# Mutating a minibinder against a clostridial C-deglycosylation enzyme

The target was the beta subunit of a C-deglycosylation enzyme from Clostridia.

Target sequence: MPTQFMKLGFEDRVIREDGFYNIALNGKIVGFNLDLRINYYRGLPLSSVQKIKLFVDGKEISSDLMLFNLNGKFFTIEQLPKLYAEYWGIKQAAHLRVYNGGLTEGVHDVDINIEYKSPYMSFGPGIYGMIDGSCHKKMAIGKVREIDETKY

Starting binder: DLFEEIIEALKSGRLSESEVKRIMRDYIKELRSGKITPKEFVRLILLYNMIRDYIHDQLRRGKFSREQKRRAIDLRLLLVAVIFEFADREASR

Computed backbone of the complex, before any changes:
Amino acid sequence: MPTQFMKLGFEDRVIREDGFYNIALNGKIVGFNLDLRINYYRGLPLSSVQKIKLFVDGKEISSDLMLFNLNGKFFTIEQLPKLYAEYWGIKQAAHLRVYNGGLTEGVHDVDINIEYKSPYMSFGPGIYGMIDGSCHKKMAIGKVREIDETKY
Amino acid sequence: DLFEEIIEALKSGRLSESEVKRIMRDYIKELRSGKITPKEFVRLILLYNMIRDYIHDQLRRGKFSREQKRRAIDLRLLLVAVIFEFADREASR
């Protein structure tokens, strides 16, 4: 029952337009990417991530359509709480890959709700600080990048 | 669970092409029947990535014959076709 929420005022660093692009497999758009950055003063293990919800144009994207990529490794959202050895640094973007068939080119309302348990903030026995990394931006999507390119 | 068996075999580096092909055909059959959930689709993406990593590792180590390489590429192309069918379905929702 960690109950102390903190909004740290770095929400404009959580998502950026240059990390927002459609992803293609063999030239066909299969989804999109959204880069995520921690809005905390230090990195955290992935097990600290307690919540990820994504809305695009007011519509919630099911976490069942998501893969979380860090350091070249892919994880499901369900796996994150068990990843004590996967460290997410403050200078490091995680790649949230959403396999929903992609988004139309143009401007979208992107709303990410993300929360972290901080082992560095304690408010008493069994009470941990929760960091609110939620962010809302209007961002344009137009780039398409190939994933899993093969040349052999 | 068949998915978990494949994942374990791929991590060991010893999954035979025949076993991967059979398992993928089973998943493709389920997807085309419309029974695969979004969660199962994401599992298929994970399998695609792990099979790609396995193929790349075998090629780097010089462990593939020409025939084995061709069959592994064919398996990946089959997975791509299934991924495209699902992506089209999701894009139309």

All structures and effects on binding were computed, not measured by experiment.

## P38V, L59G and V80D

The P38V/L59G/V80D design was predicted to bind far worse than the starting binder, our first reference. Binder P38, L59 and V80 had rested on target L65, Y152 and L25, respectively. The mutant could not be placed reliably, so the cause was unclear, although a carboxylate against leucine would be costly.

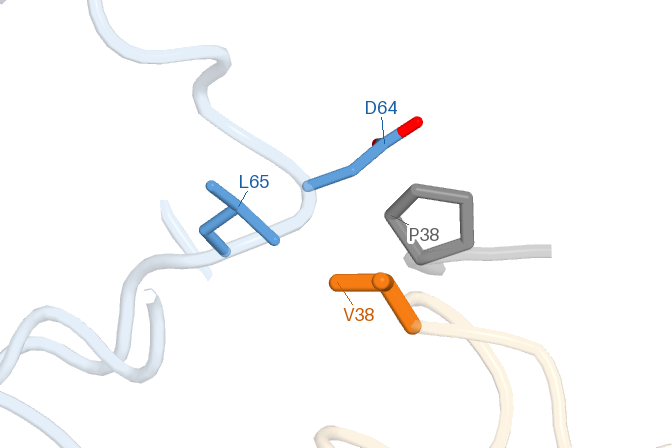
P38V near target D64 and L65, with the old side chain gray, the new one orange and target residues blue. Throughout, dashed lines are the polar contacts of just the one model drawn; the text goes by what most predictions agree on, which may be fewer bonds.

## Y48A, R52K and A91F

Together, Y48A, R52K and A91F had a large beneficial effect on predicted affinity. In the loop after binder helix 4, A91 had reached only target G101, whereas F91 also covered K28, V30 and N100. On helix 3, A48 gave up the tyrosine's contacts with target L25 and D148, and K52 left D148 to graze E149 and K151.

The binder also shifted, bringing its F41 onto target V30 and V42 onto target Y99. The ring plausibly filled an underused patch, but no mutation could be credited alone. This design became the reference.

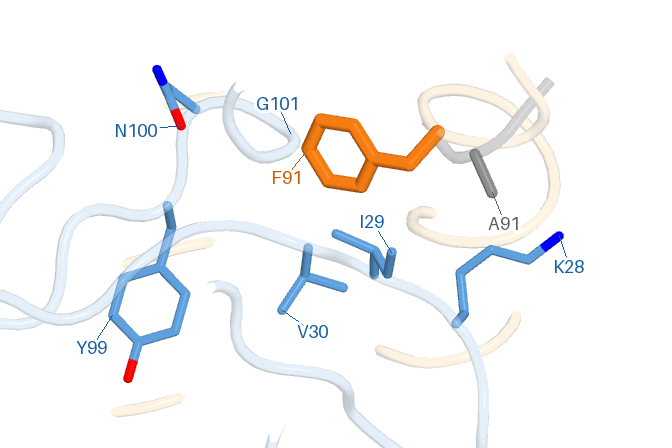
A91F near target K28, V30, N100 and G101, with the old binder laid onto the new pose.

## I45L, I83L and F91E

Much weaker binding was computed for I45L, I83L and F91E. Glutamate at 91 made no lasting contact with the patch the ring had covered. Binder L45 kept target Y99 but traded L67 for E149, and L83 slipped off target T150. Lost nonpolar packing seemed the likely cause.

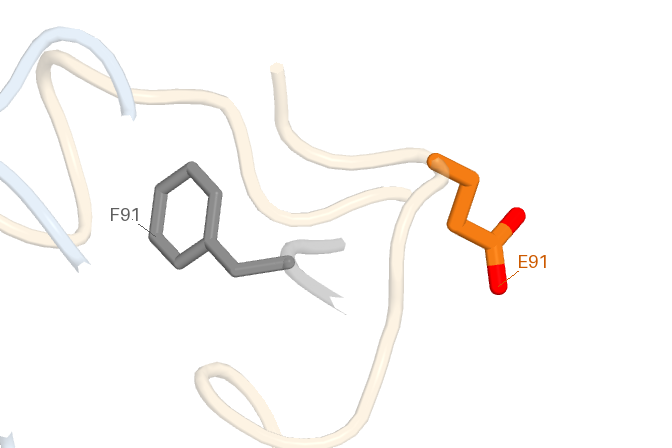
F91E, with the old binder laid onto the new pose and no target residue near enough to draw.

## K52N and F91L

According to the prediction, the K52N/F91L design bound far less well than the reference. Binder N52 gained contact with target Y152, but L91 only brushed target V30. Leucine is hydrophobic too, so I suspected that the patch needed the breadth of a ring.

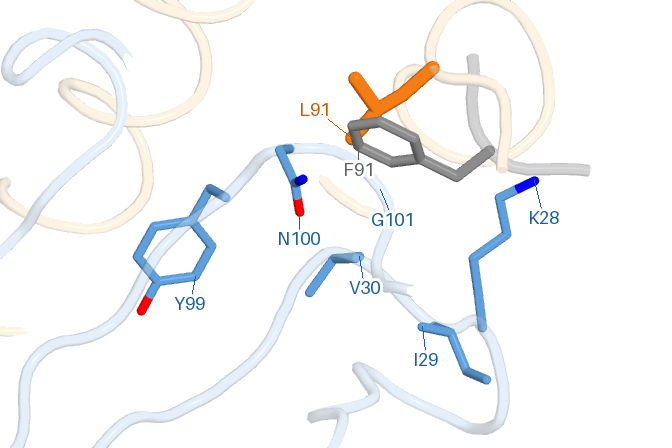
F91L beside target K28, V30, N100 and G101.

## I45W, V80L and I83N

The expected effect of I45W, V80L and I83N on affinity was detrimental. Tryptophan at 45 kept target Y99 and reached L25, I147 and E149, but left L67. On helix 4, both L80 and N83 lost target T150. The larger residues' new contacts apparently did not replace the original fit.

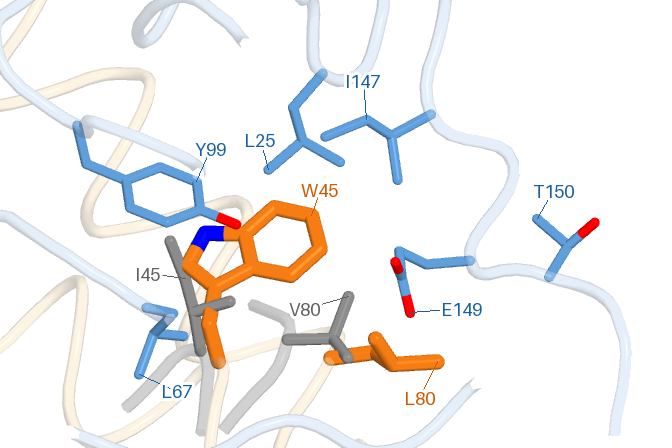
I45W and V80L among target L25, L67, Y99, E149 and T150.

## R76D

Computed binding was essentially unaltered by R76D. The arginine, on helix 4, had hydrogen-bonded to the backbone of target E149, T150 and K151. Aspartate bonded to target Y152 instead, while binder K52 picked up the E149 backbone, perhaps compensating. The mutation was not kept.

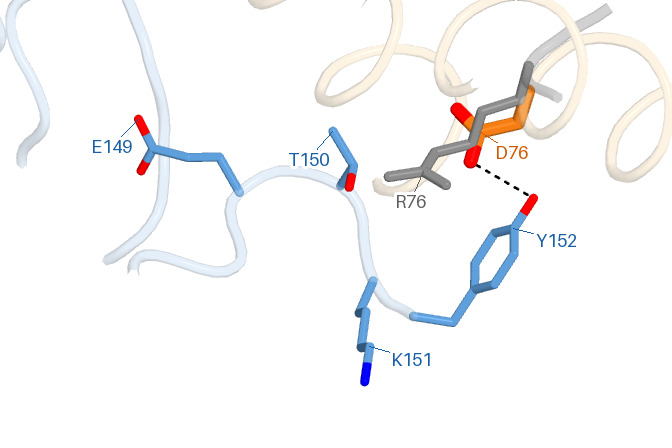
R76D alongside target E149 through Y152.

## A87D

The A87D design was predicted to bind far worse than the reference. The alanine, late in helix 4, had only skimmed target K28 and V30, and aspartate left no dependable pose to inspect. Despite the nearby lysine, there may have been too little room or water for a carboxylate.

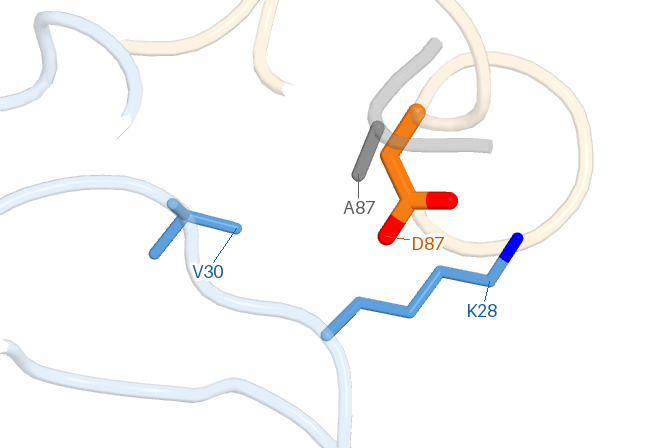
A87D facing target K28 and V30.

## A87Y

A87Y lowered predicted affinity. Tyrosine lay against target K28 and V30 more fully than alanine had, so contacts alone did not explain the loss. With the aspartate result, it suggested that this position needed to stay small.

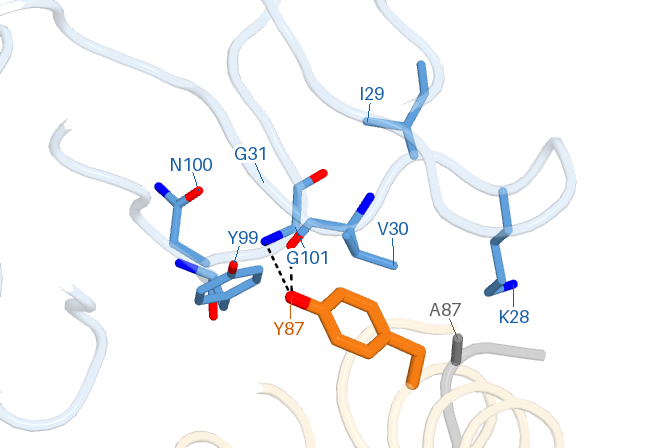
A87Y near target K28, V30 and Y99.

## I45A and A48E

For I45A with A48E, the calculation gave much weaker binding. Alanine at 45 still touched target Y99 but no longer reached L67. Position 48, previously without a steady partner, now put a negative charge beside target E149. Both poorer packing and repulsion probably contributed.

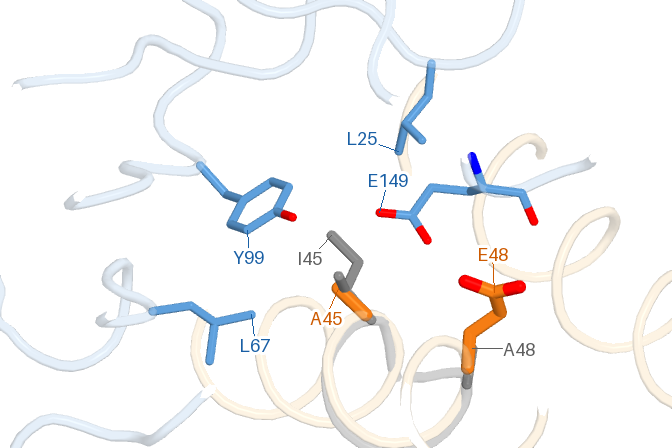
I45A and A48E near target L25, L67, Y99 and E149.

## K39E and N49F

The model had the K39E/N49F design binding less well than the reference. Binder K39 had formed a salt bridge with target D64, and glutamate turned that into a like-charge pair. F49 stayed against target F74 but lacked the asparagine's hydrogen bond to the E149 backbone.

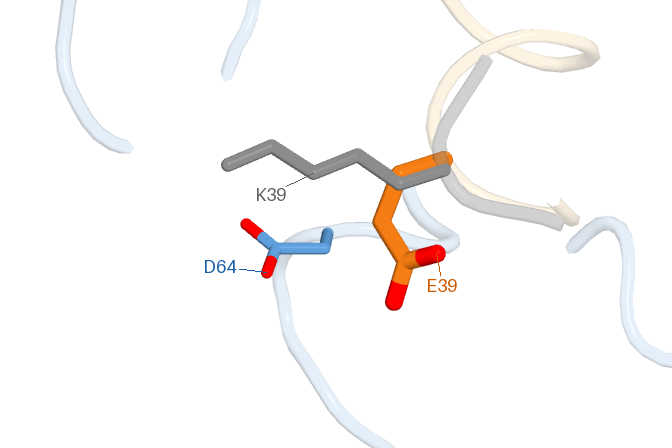
K39E next to target D64.

## I83H

I83H was strongly detrimental to predicted affinity. Isoleucine had sat against target T150, which histidine scarcely reached. Binder F41 also lost target V30, and binder R76 its bond to the E149 backbone. A flat, polar ring evidently substituted poorly for a branched aliphatic chain, perhaps unseating the helices.

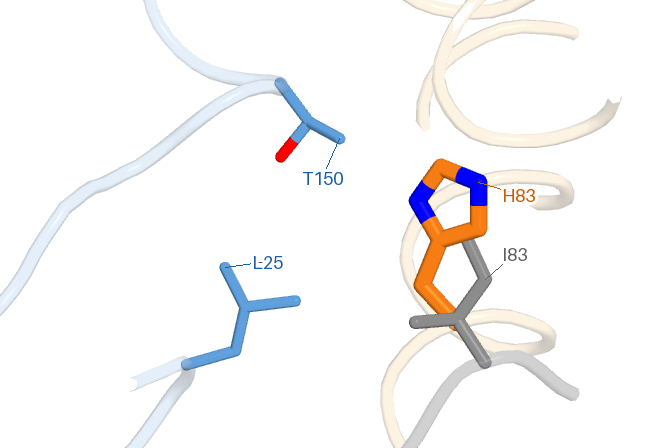
I83H near target L25 and T150.

## N49Y

Binding was computed to be about the same with N49Y, which was not kept. Tyrosine preserved the packing on target F74 and exchanged a backbone hydrogen bond at target E149 for one at G72. This hinted that a polar group mattered here, though the earlier loss with phenylalanine could have come from K39E.

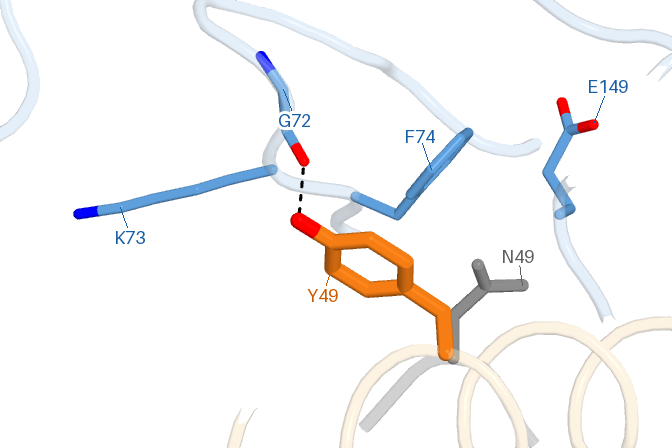
N49Y among target G72, K73, F74 and E149.

## P38R

The P38R design was predicted to bind better than the reference and replaced it. Proline, near the start of helix 3, had leaned on target L65. Arginine instead hydrogen-bonded to the backbone of target N100, and binder K52 settled against target Y152. A long hydrogen-bond donor seemed worth more here than proline's small nonpolar contact.

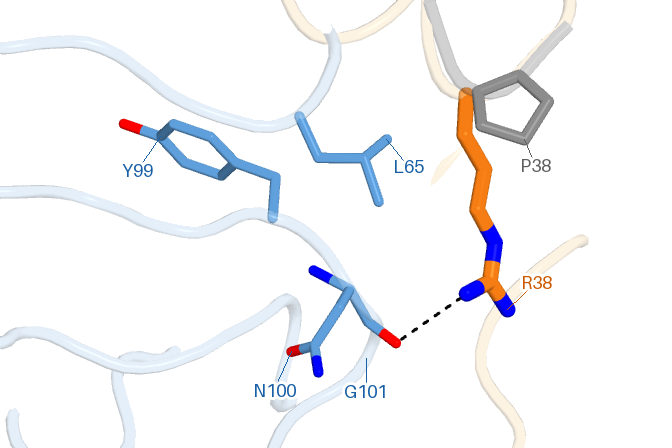
P38R near target L65, Y99, N100 and G101.

## R38P and H56L

R38P with H56L reduced the expected affinity. Restoring proline recovered target L65 but removed the bond to N100. Neither histidine nor leucine at 56 touched the target consistently, which pointed to the reversion as the likelier cause.

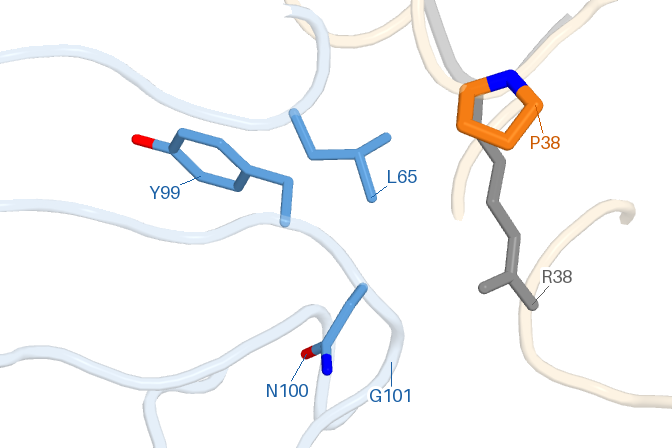
R38P near target L65, Y99, N100 and G101.

## D53N and R76N

Tighter binding was computed for D53N with R76N, and this design became the reference. Binder D53 had only grazed target K73, whereas N53 hydrogen-bonded to the G72 backbone. R76, by now only loosely touching target E149 and T150, gave way to an asparagine that bonded to the T150 and Y152 backbone and lay against K151 and Y152.

Binder I45 and A48 also gained target T150, and I45 reached F74. Amides can both donate and accept hydrogen bonds, which suits exposed backbone, but the two contributions were not separated.

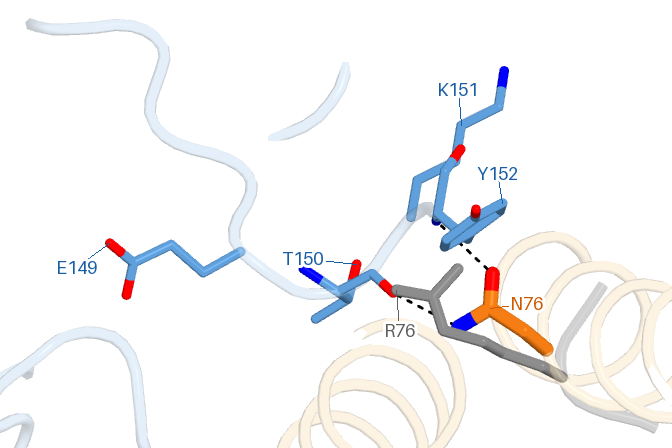
R76N alongside target E149 through Y152.

## N76S and F91W

By prediction, the N76S/F91W design bound worse than the reference. Serine lost the asparagine's backbone bonds and hardly reached target Y152, while binder N49 lost its bonds to target G72 and F74. Tryptophan at 91 kept target V30 and G101 and added N100, making the shortened residue at 76 the more obvious suspect.

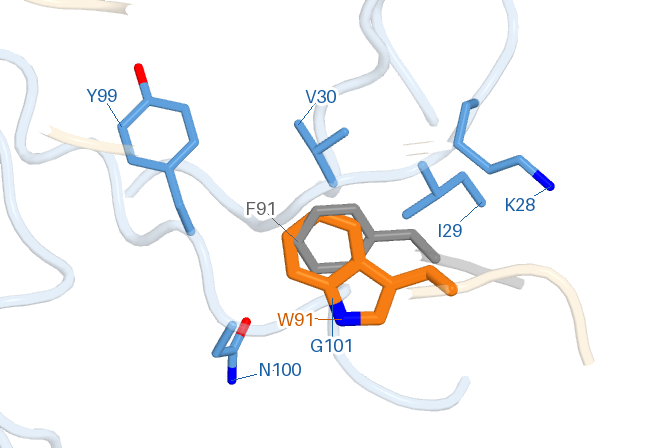
F91W beside target V30, N100 and G101.

## I45V, I83V and S92G

The modelled effect of I45V, I83V and S92G on affinity was unfavorable. Valine at 45 held target L67, F74 and T150 but lost Y99, and V83 lost a marginal contact with target T150. G92 merely brushed target K28, where serine had no steady partner. Trimming the isoleucines probably loosened the packing.

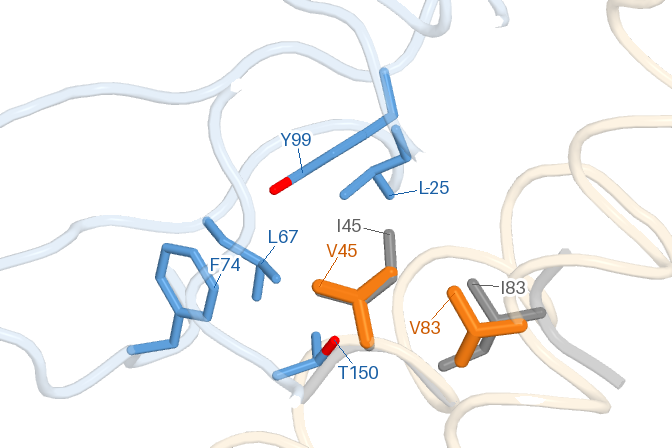
I45V and I83V among target L25, L67, F74, Y99 and T150.

## K69F, F84E and S92G

K69F, F84E and S92G together weakened computed binding. On helix 4, F69 engaged target Y152 more than lysine had, and E84 touched target N26 as phenylalanine had. G92 had no stable partner. These local contacts did not explain the result, although binder N49 again lost its backbone bonds to target G72 and F74.

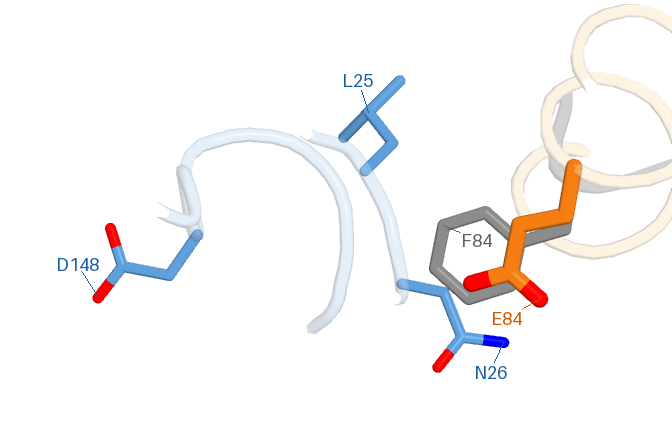
F84E near target L25, N26 and D148.

## What this target wants from a binder

The best design carried P38R, Y48A, R52K, D53N, R76N and A91F, and was predicted to bind far better than the starting binder.

Final binder: DLFEEIIEALKSGRLSESEVKRIMRDYIKELRSGKITRKEFVRLILLANMIKNYIHDQLRRGKFSREQKRRAIDLNLLLVAVIFEFADREFSR

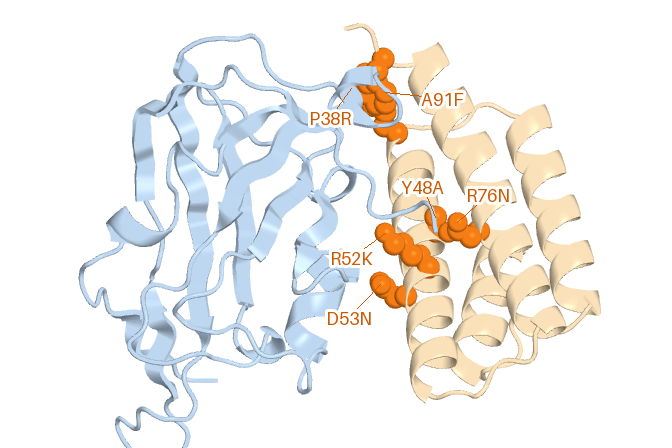
The final complex, with the target pale blue, the binder pale orange and side chains that differ from the start as orange spheres.

The predictions favored a hydrophobic face on helix 3, with binder F41, V42, I45 and L46 covering target V30, L65, L67, F74 and Y99. Isoleucine looked best at 45 and 83, although only 83 was mutated alone. An aromatic ring at 91 appeared to suit target V30 and G101, with small residues at 87 and probably 48.

Around that core, they favored side chains that hydrogen-bond to target backbone: arginine at 38 for N100, asparagine or tyrosine at 49 and asparagine at 53 for G72, and asparagine at 76 for T150 and Y152. Binder K52, I55, H56 and I73 also gathered around target Y152, and binder D88 paired with target K28.

The predictions argued against bulk or negative charge at 87 and histidine at 83. Less directly, they disfavored losing the ring at 91, shortening 45 or 76, and placing acidic residues at 39 or 48, beside target D64 and E149.